Editing a minibinder against the toxin MazF from Companilactobacillus

Target sequence: MMNENDLITIYISFDNNPGGKRRPVLVLKDEMNKILSYRITSKYKNKSEKIKRQYYKIADWQEAGCNKPSYIDIGSLANINKEYLGKIKRIGRLSIRDIQGLNQFIKQYNMT

Starting minibinder sequence: MISVKELLFLDPDEAIEFFVELAKDNDSLRYKSPDFYIELTKDGLYFTSKDGSFTRQITGGLYEELKEKLKKQ

Computed backbone of the complex, before any changes:
Amino acid sequence: MMNENDLITIYISFDNNPGGKRRPVLVLKDEMNKILSYRITSKYKNKSEKIKRQYYKIADWQEAGCNKPSYIDIGSLANINKEYLGKIKRIGRLSIRDIQGLNQFIKQYNMT
Amino acid sequence: MISVKELLFLDPDEAIEFFVELAKDNDSLRYKSPDFYIELTKDGLYFTSKDGSFTRQITGGLYEELKEKLKKQ
Repeated sequence: MMNENDLITIYISFDNNPGGKRRPVLVLKDEMNKILSYRITSKYKNKSEKIKRQYYKIADWQEAGCNKPSYIDIGSLANINKEYLGKIKRIGRLSIRDIQGLNQFIKQYNMT
Repeated sequence: MISVKELLFLDPDEAIEFFVELAKDNDSLRYKSPDFYIELTKDGLYFTSKDGSFTRQITGGLYEELKEKLKKQ
């Protein structure tokens, strides 16, 4: 069971190639058969300024379960059927200040 | 050939470049394949699987960057 503001990793197998990728996401809503999420990434430095404007820097990233400084990309929303996700692993949850900070960040982003 | 599932997890700049490359051959605001389609709308760039299993949207400043690149094709 996943809750709003949980950080999870999901596994996506490649359809045409062996292997797959494991990606962290922030759970926004856990519905009956789908997960609504924002993408999480540690790749920040080389992005354009327009991309950086949509990246919220997680203040308490270690407490949240990340192994390095990480960002929530609020311009990349995905809604994914759970049956297409591989093994889901919950790695943590946003701290209270990050929940509040993210909400303020989204509010400010939508005003511009 | 990249799968539509892999498109869910491209960085925004990679997703933009992917769509720009597709649009060069098709000169369109929409791309369709057997497994997914991609559509540029006024609200953003939307990726939708054919079977309805997932969607992804890219909005905000990324969308403006994508529009600028497509105008120069």

The site has hydrophobic, basic and exposed backbone parts. The binder's first helix lies against target Ile10, Ile12, Phe14, Ile80 and Tyr84. The loop after it and the start of the second helix face target Arg39, Lys47 and Ile51. The binder's fourth strand and its flanking loops form backbone hydrogen bonds along the target from Gly75 to Asn81, extending a sheet across the interface.

All structures and binding outcomes here are computed, with interfaces judged from predicted complexes and nothing measured. Each design adds edits to the baseline, the best design up to that point, which is initially the starting sequence.

Predicted affinity for the D13W/T55S variant drops sharply, and the model cannot place it reliably. In the baseline, binder Asp13 on the second helix forms a salt bridge with target Lys47 and rests against Ile51, while strand residue Thr55 pairs its backbone with target Asn79. Tryptophan removes the charge and adds bulk. Serine can make the same backbone bond but favors a strand less than threonine does. Either edit could be responsible, and neither is kept.

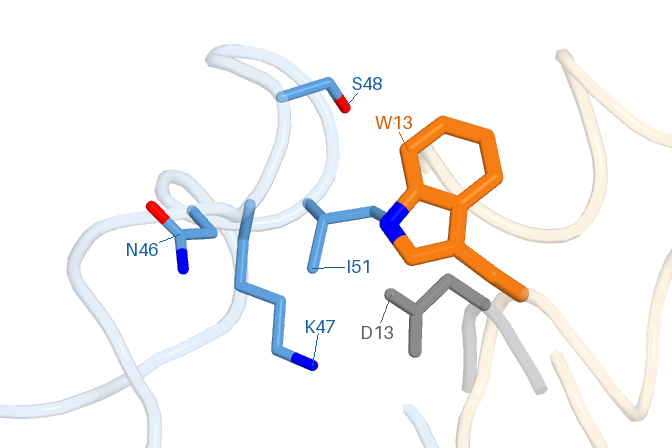
D13W near target Lys47, Ser48 and Ile51, with the old side chain in gray, the new one in orange and target residues in blue. These views use one predicted model apiece and draw its polar contacts as dashes; the text goes by what most predictions agree on, which may be fewer bonds.

With D11E, the binder likely ranks below the baseline, and its position on the target becomes uncertain. Binder Asp11, in the loop after the first helix, forms salt bridges with target Arg39 and Lys47. Glutamate keeps the charge but carries it one carbon farther out, so the extra reach may fit poorly in this background. The baseline stands.

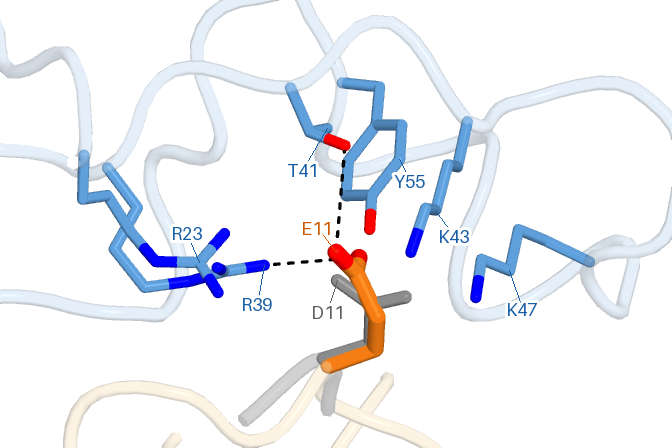
D11E among target Arg23, Arg39, Thr41, Lys43 and Lys47.

The modelled interaction between the target and the F9K variant suffers badly, with no dependable complex to inspect. Binder Phe9 on the first helix sits against target Ile10, Ile12 and Arg23. Lysine trades a broad nonpolar ring for a positive charge beside hydrophobic groups and an arginine, which plausibly hurts on both fronts. Phe9 stays.

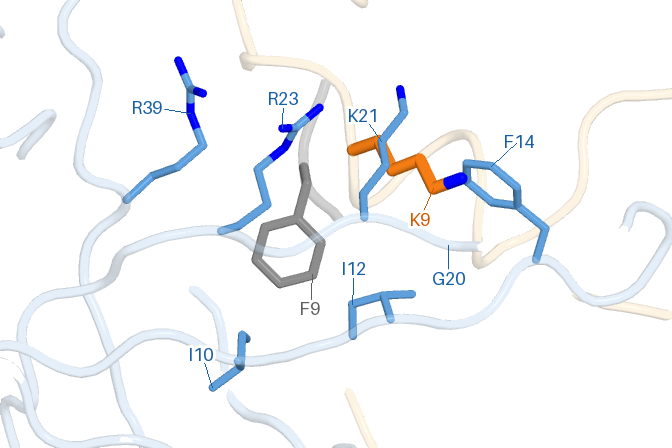
F9K, overlaid on the baseline pose, beside target Ile10, Ile12, Phe14, Lys21 and Arg23.

Relative to the baseline, L8K/E65K probably binds much worse, again without a trustworthy placement. Binder Leu8 on the first helix lies against target Ile80, and Glu65 on the third helix just grazes target Lys50. One edit puts a charge on a hydrophobic contact, and the other brings a positive charge near a lysine. Both look unfavorable, but their effects cannot be separated, and both are dropped.

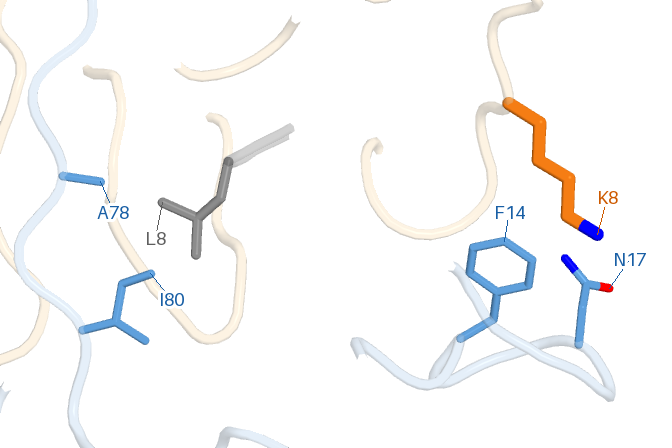
L8K, overlaid on the baseline pose, near target Phe14, Ala78 and Ile80.

In predicted binding, R56Q against the baseline goes to the baseline, and the variant has no well-defined docking position. Binder Arg56 on the fourth strand hydrogen bonds to target Ser76 but also sits close to the like-charged Arg39. Glutamine removes that repulsion, so you might expect it to help. Evidently neutralizing the position is not enough, and the old contacts do not settle why. Arg56 remains.

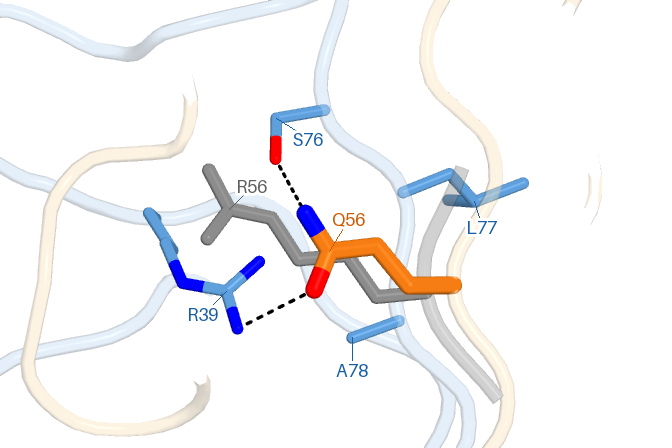
R56Q near target Arg39, Ser76, Leu77 and Ala78.

With E68Y included, the binder is expected to outbind the baseline. Position 68, on the binder's third helix, has no consistent contact with the target as either glutamate or tyrosine. Elsewhere, binder Glu65 gains a salt bridge with target Lys50, and Gly52 loses a backbone hydrogen bond to target Lys34. The effect may be indirect, perhaps through the way the helix sits, but the contacts do not establish that. E68Y joins the baseline.

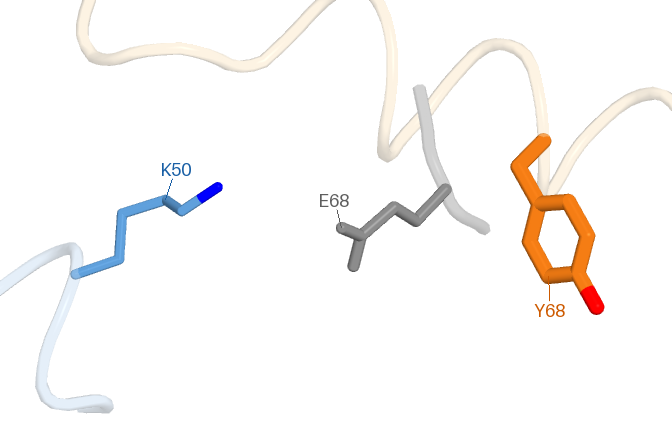
E68Y shown with target Lys50.

Predicted affinity for the R56L/Q57K variant goes down. On the binder's strand, Leu56 gives up arginine's hydrogen bond to target Ser76, and its proximity to Arg39, for a nonpolar contact with Ala78. Lys57 preserves the backbone pairing with target Leu77. The first helix also shifts its contacts: binder Leu8 picks up target Ile12, and Phe9 leaves Ile10 while gaining Lys21 and Arg22. The salt bridge from binder Glu65 to target Lys50 disappears. The loss cannot be pinned on one edit, and the pair is discarded.

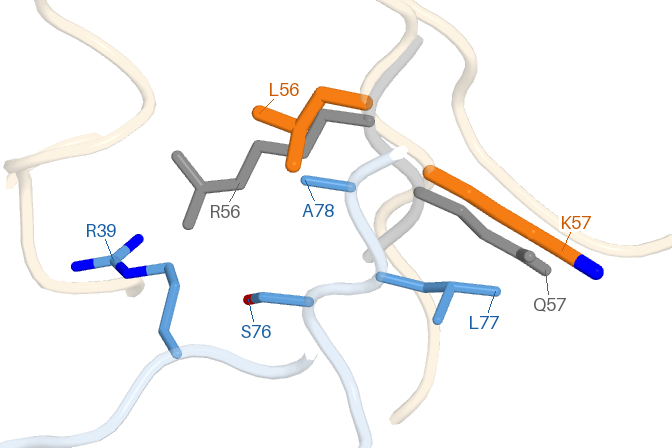
R56L/Q57K alongside target Arg39, Ser76, Leu77 and Ala78.

With D11Y/S53Y, the binder likely ranks far below the baseline, and no convincing complex emerges. Tyr11 removes the binder acid that pairs with target Arg39 and Lys47. Tyr53 puts a large ring in the loop before the fourth strand, where serine touches target Tyr84 and pairs its backbone with Asn81. Lost charge pairing, crowding or both could explain the result. The baseline is unchanged.

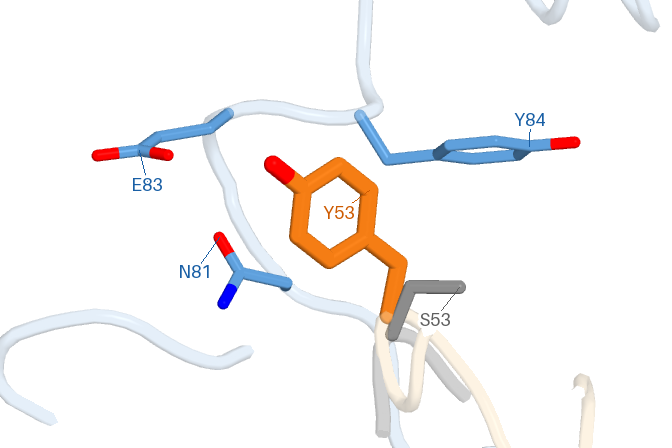
S53Y beside target Asn81, Glu83 and Tyr84.

The modelled interaction between the target and the D11E/L62A variant benefits. Binder Glu11 keeps the salt bridges to target Arg39 and Lys47, lies along both side chains, and adds a hydrogen bond to Thr41. On the third helix, binder Leu62 only brushes target Lys50 in the baseline, whereas Ala62 nestles against Ile51 and makes a backbone hydrogen bond to Gln54. Binder Gly61 gains backbone hydrogen bonds to target Gln54 and Tyr109, and Gln57 now leans on Leu77, although the Glu65 bridge to Lys50 is lost.

My reading is that the smaller side chain lets the helix approach more closely. D11E alone was unfavorable in the starting sequence, so its value may depend on Ala62, Tyr68 or both. L62A is not tested alone, so the credit goes to the pair, and both edits enter the baseline.

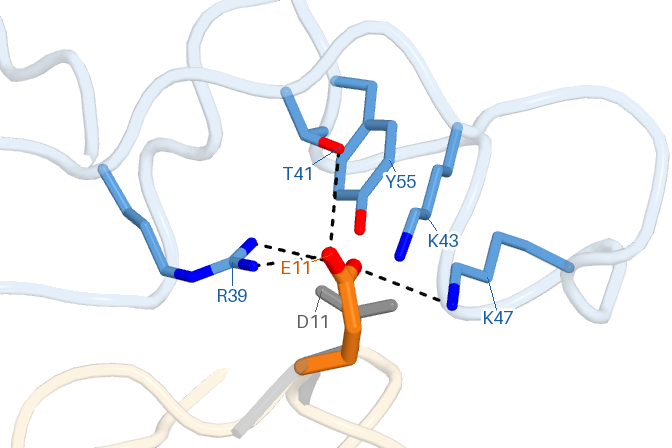
D11E with target Arg39, Thr41, Lys43, Lys47 and Tyr55.

Relative to the baseline, P12H/E65R probably binds far worse, and the model no longer settles on a placement. Binder Pro12 starts the second helix, lightly touching target Arg39, Ile51, Gln54, Tyr55, Asp73 and Ser76. Histidine may crowd that space, and it lacks proline's backbone constraint. Arg65 meanwhile replaces a binder glutamate that hydrogen bonds to target Ser48, putting positive charge near a lysine-rich stretch. Either could matter, and neither is retained.

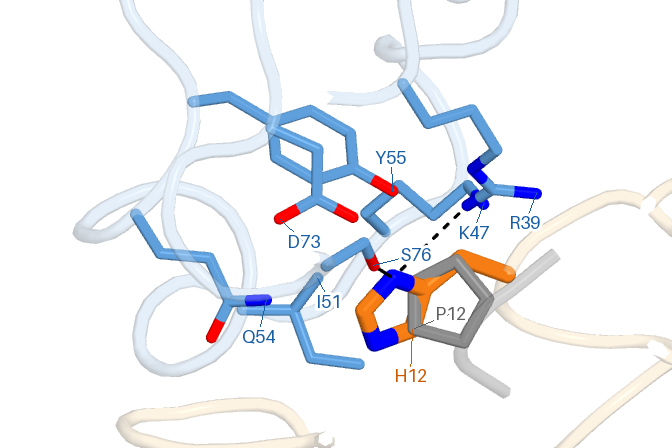
P12H surrounded by target Arg39, Ile51, Gln54, Tyr55, Asp73 and Ser76.

Comparing K5Q/F9M with the baseline, the predicted advantage lies with the baseline. Binder Lys5 on the first helix contacts target Ile12 and Tyr84 and forms a salt bridge with Asp15, while Gln5 keeps only Ile12. Met9 still reaches target Ile12 and Arg23 and adds Phe14 and Lys21, but loses Ile10 and the backbone hydrogen bond to Arg39. A flexible methionine may fill this surface less well than a ring, though the losses at position 5 could equally account for the decline. Both edits are left out.

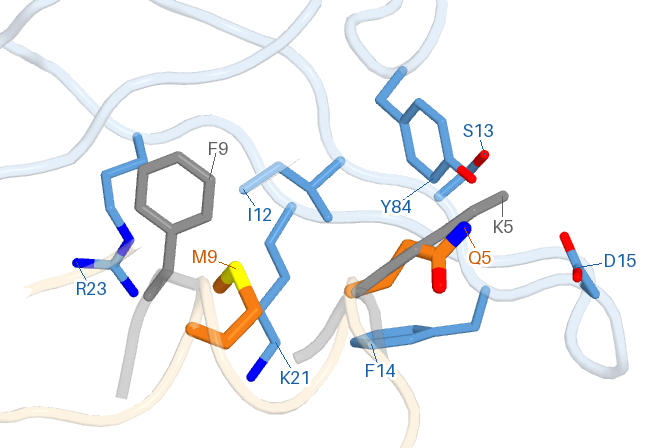
K5Q/F9M against target Ile12, Phe14, Asp15, Lys21, Arg23 and Tyr84.

As long as it carries L8E, the binder is expected to underperform the baseline. Binder Leu8 spans target Ile12 and Ile80, but Glu8 holds on to Ile12 alone. A new contact between binder Phe9 and target Arg22 does not make up for it. Together with the earlier lysine variant, this suggests that position 8 needs a nonpolar side chain, so leucine stays.

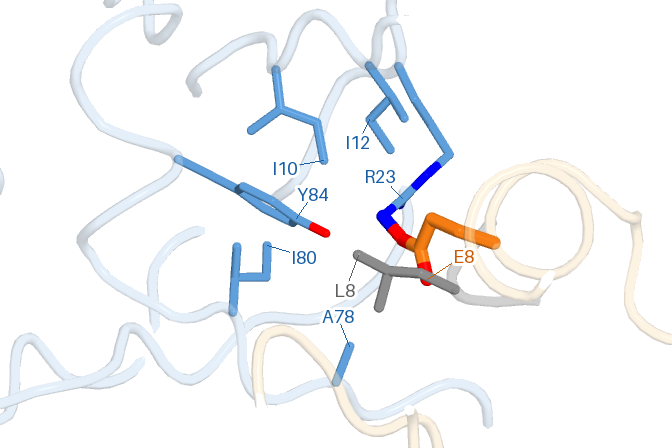
L8E near target Ile10, Ile12, Arg23, Ile80 and Tyr84.

Predicted affinity for the S53G/R56K variant goes up. Binder Gly53 keeps the backbone pairing with target Asn81 but gives up serine's contact with Tyr84, which binder Asp51 now touches and hydrogen bonds to. Lys56 only skims target Leu77 and Ala78, with neither the Ser76 hydrogen bond nor the close approach to Arg39. Binder Glu11 also gains a salt bridge to target Lys43. Glycine may let the loop settle around Tyr84, and lysine may ease repulsion, though the R56Q result shows that removing repulsion does not suffice. Neither edit is isolated, and both go into the baseline.

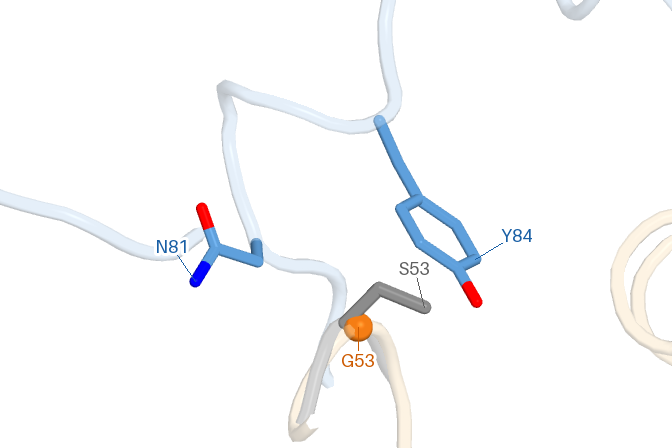
S53G next to target Asn81 and Tyr84.

With F54I, the binder likely ranks below the baseline. Position 54 on the binder's fourth strand contacts target Tyr84 with either side chain, and binder Pro12 even gains a contact with target Ile51. The contacts alone therefore do not explain the drop. An aromatic ring may simply cover this surface better than a shorter, branched side chain. Phe54 is kept.

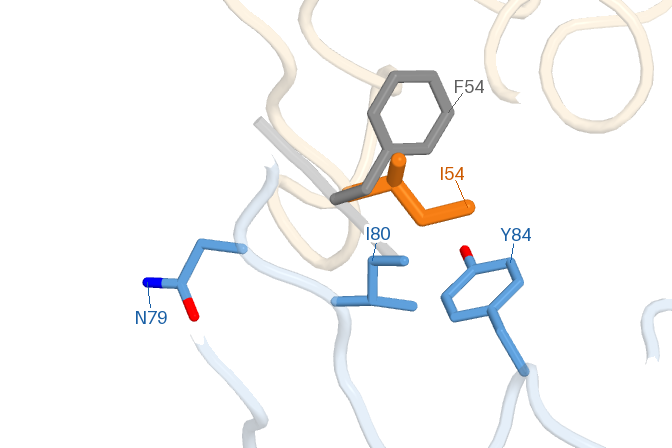
F54I beside target Asn79, Ile80 and Tyr84.

The modelled interaction between the target and the F9Q variant suffers heavily. Binder Phe9 covers target Ile10, Ile12, Lys21 and Arg23. Gln9 keeps Ile12, touches Phe14, hydrogen bonds to Arg23 and makes a backbone hydrogen bond to Arg39, but lets go of Ile10 and Lys21. Binder Val4 replaces Lys5 against target Tyr84, and Gly52 regains its bond to target Lys34. The new polar contacts apparently cannot replace the ring's packing, in line with the lysine and methionine variants. The edit is rejected.

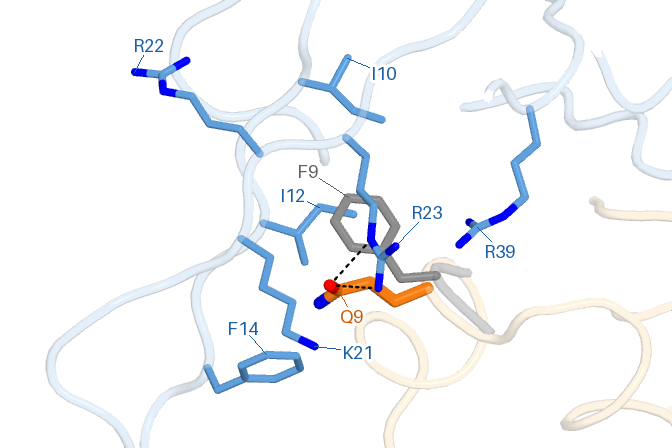
F9Q among target Ile10, Ile12, Phe14, Lys21, Arg23 and Arg39.

Relative to the baseline, M1Q/K56L probably binds about the same. Binder Met1 hardly reaches target Asn16, and Gln1 makes no lasting contact. Leu56 turns a glancing contact with target Ala78 into a firmer one. Binder Glu11 swaps its salt bridge with target Lys43 for one with Arg23, and Phe9 loses Ile10. Leucine thus seems tolerable at 56 in this background, but with no clear gain the baseline stands.

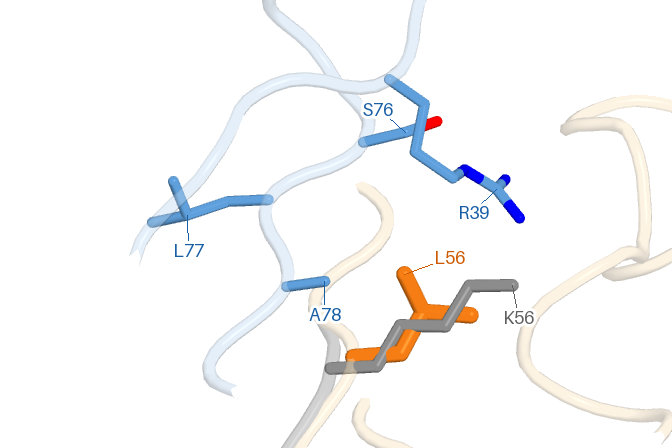
K56L near target Arg39, Ser76, Leu77 and Ala78.

For F54T/E65F against the baseline, predicted binding strongly favors the baseline, and the variant cannot be positioned with confidence. Thr54 replaces the binder ring that lies against target Tyr84 with a small polar group. Phe65 removes the binder acid that hydrogen bonds to target Ser48. The F54I result makes position 54 a reasonable suspect, but the two effects are not separated here. Neither edit is carried forward.

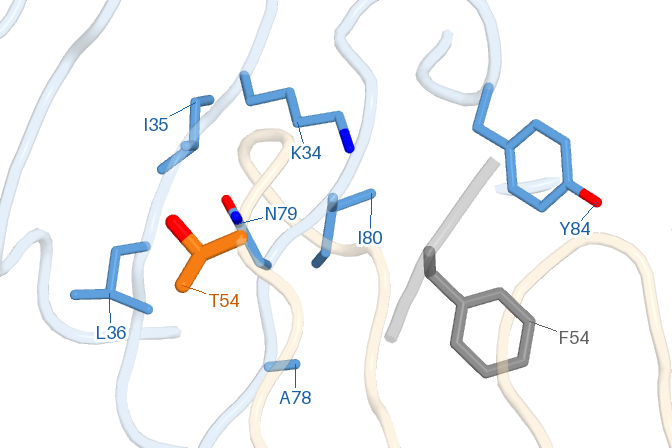
F54T, overlaid on the baseline pose, near target Leu36, Asn79, Ile80 and Tyr84.

The best design overall carries D11E/S53G/R56K/L62A/E68Y. It has a confidently modelled interface and is predicted to bind far better than the starting sequence.

Final minibinder sequence: MISVKELLFLEPDEAIEFFVELAKDNDSLRYKSPDFYIELTKDGLYFTSKDGGFTKQITGGAYEELKYKLKKQ

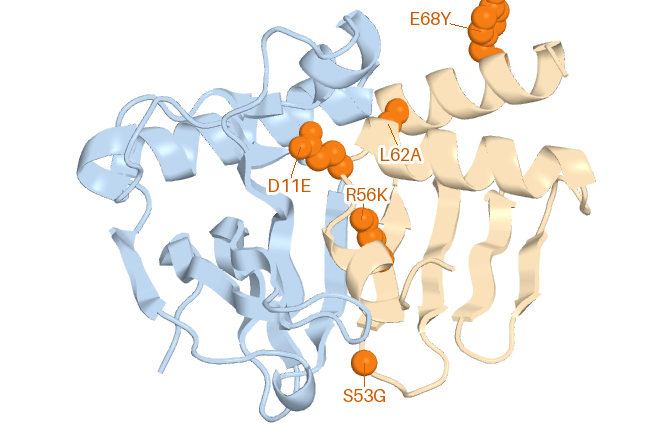
The whole final complex, with the target in pale blue, the binder in pale orange and the side chains that differ from the start as orange spheres.

For this target, the predictions favor nonpolar packing from the binder's first helix, with Phe9 against target Ile10, Ile12, Lys21 and Arg23, and Leu8 against Ile12 and Ile80. They also favor an aromatic residue at binder position 54, beside target Tyr84. Polar or charged replacements at 8 and 9, and smaller side chains at 54, are the clearest things to avoid.

The basic patch of target Arg39, Lys43 and Lys47 appears to want acids at binder positions 11 and 13, with the best length at 11 depending on context. Binder positions 53, 55, 57 and 59 supply the backbone pairing with target Asn81, Asn79, Leu77 and Gly75. The favored designs have small residues at 53 and 62, lysine or leucine at 56, and tyrosine at 68, whose benefit has no direct contact to explain it. Lys5, Pro12 and Glu65 are best left in place, as is the negative charge at 11 and 13, though that evidence comes from paired edits.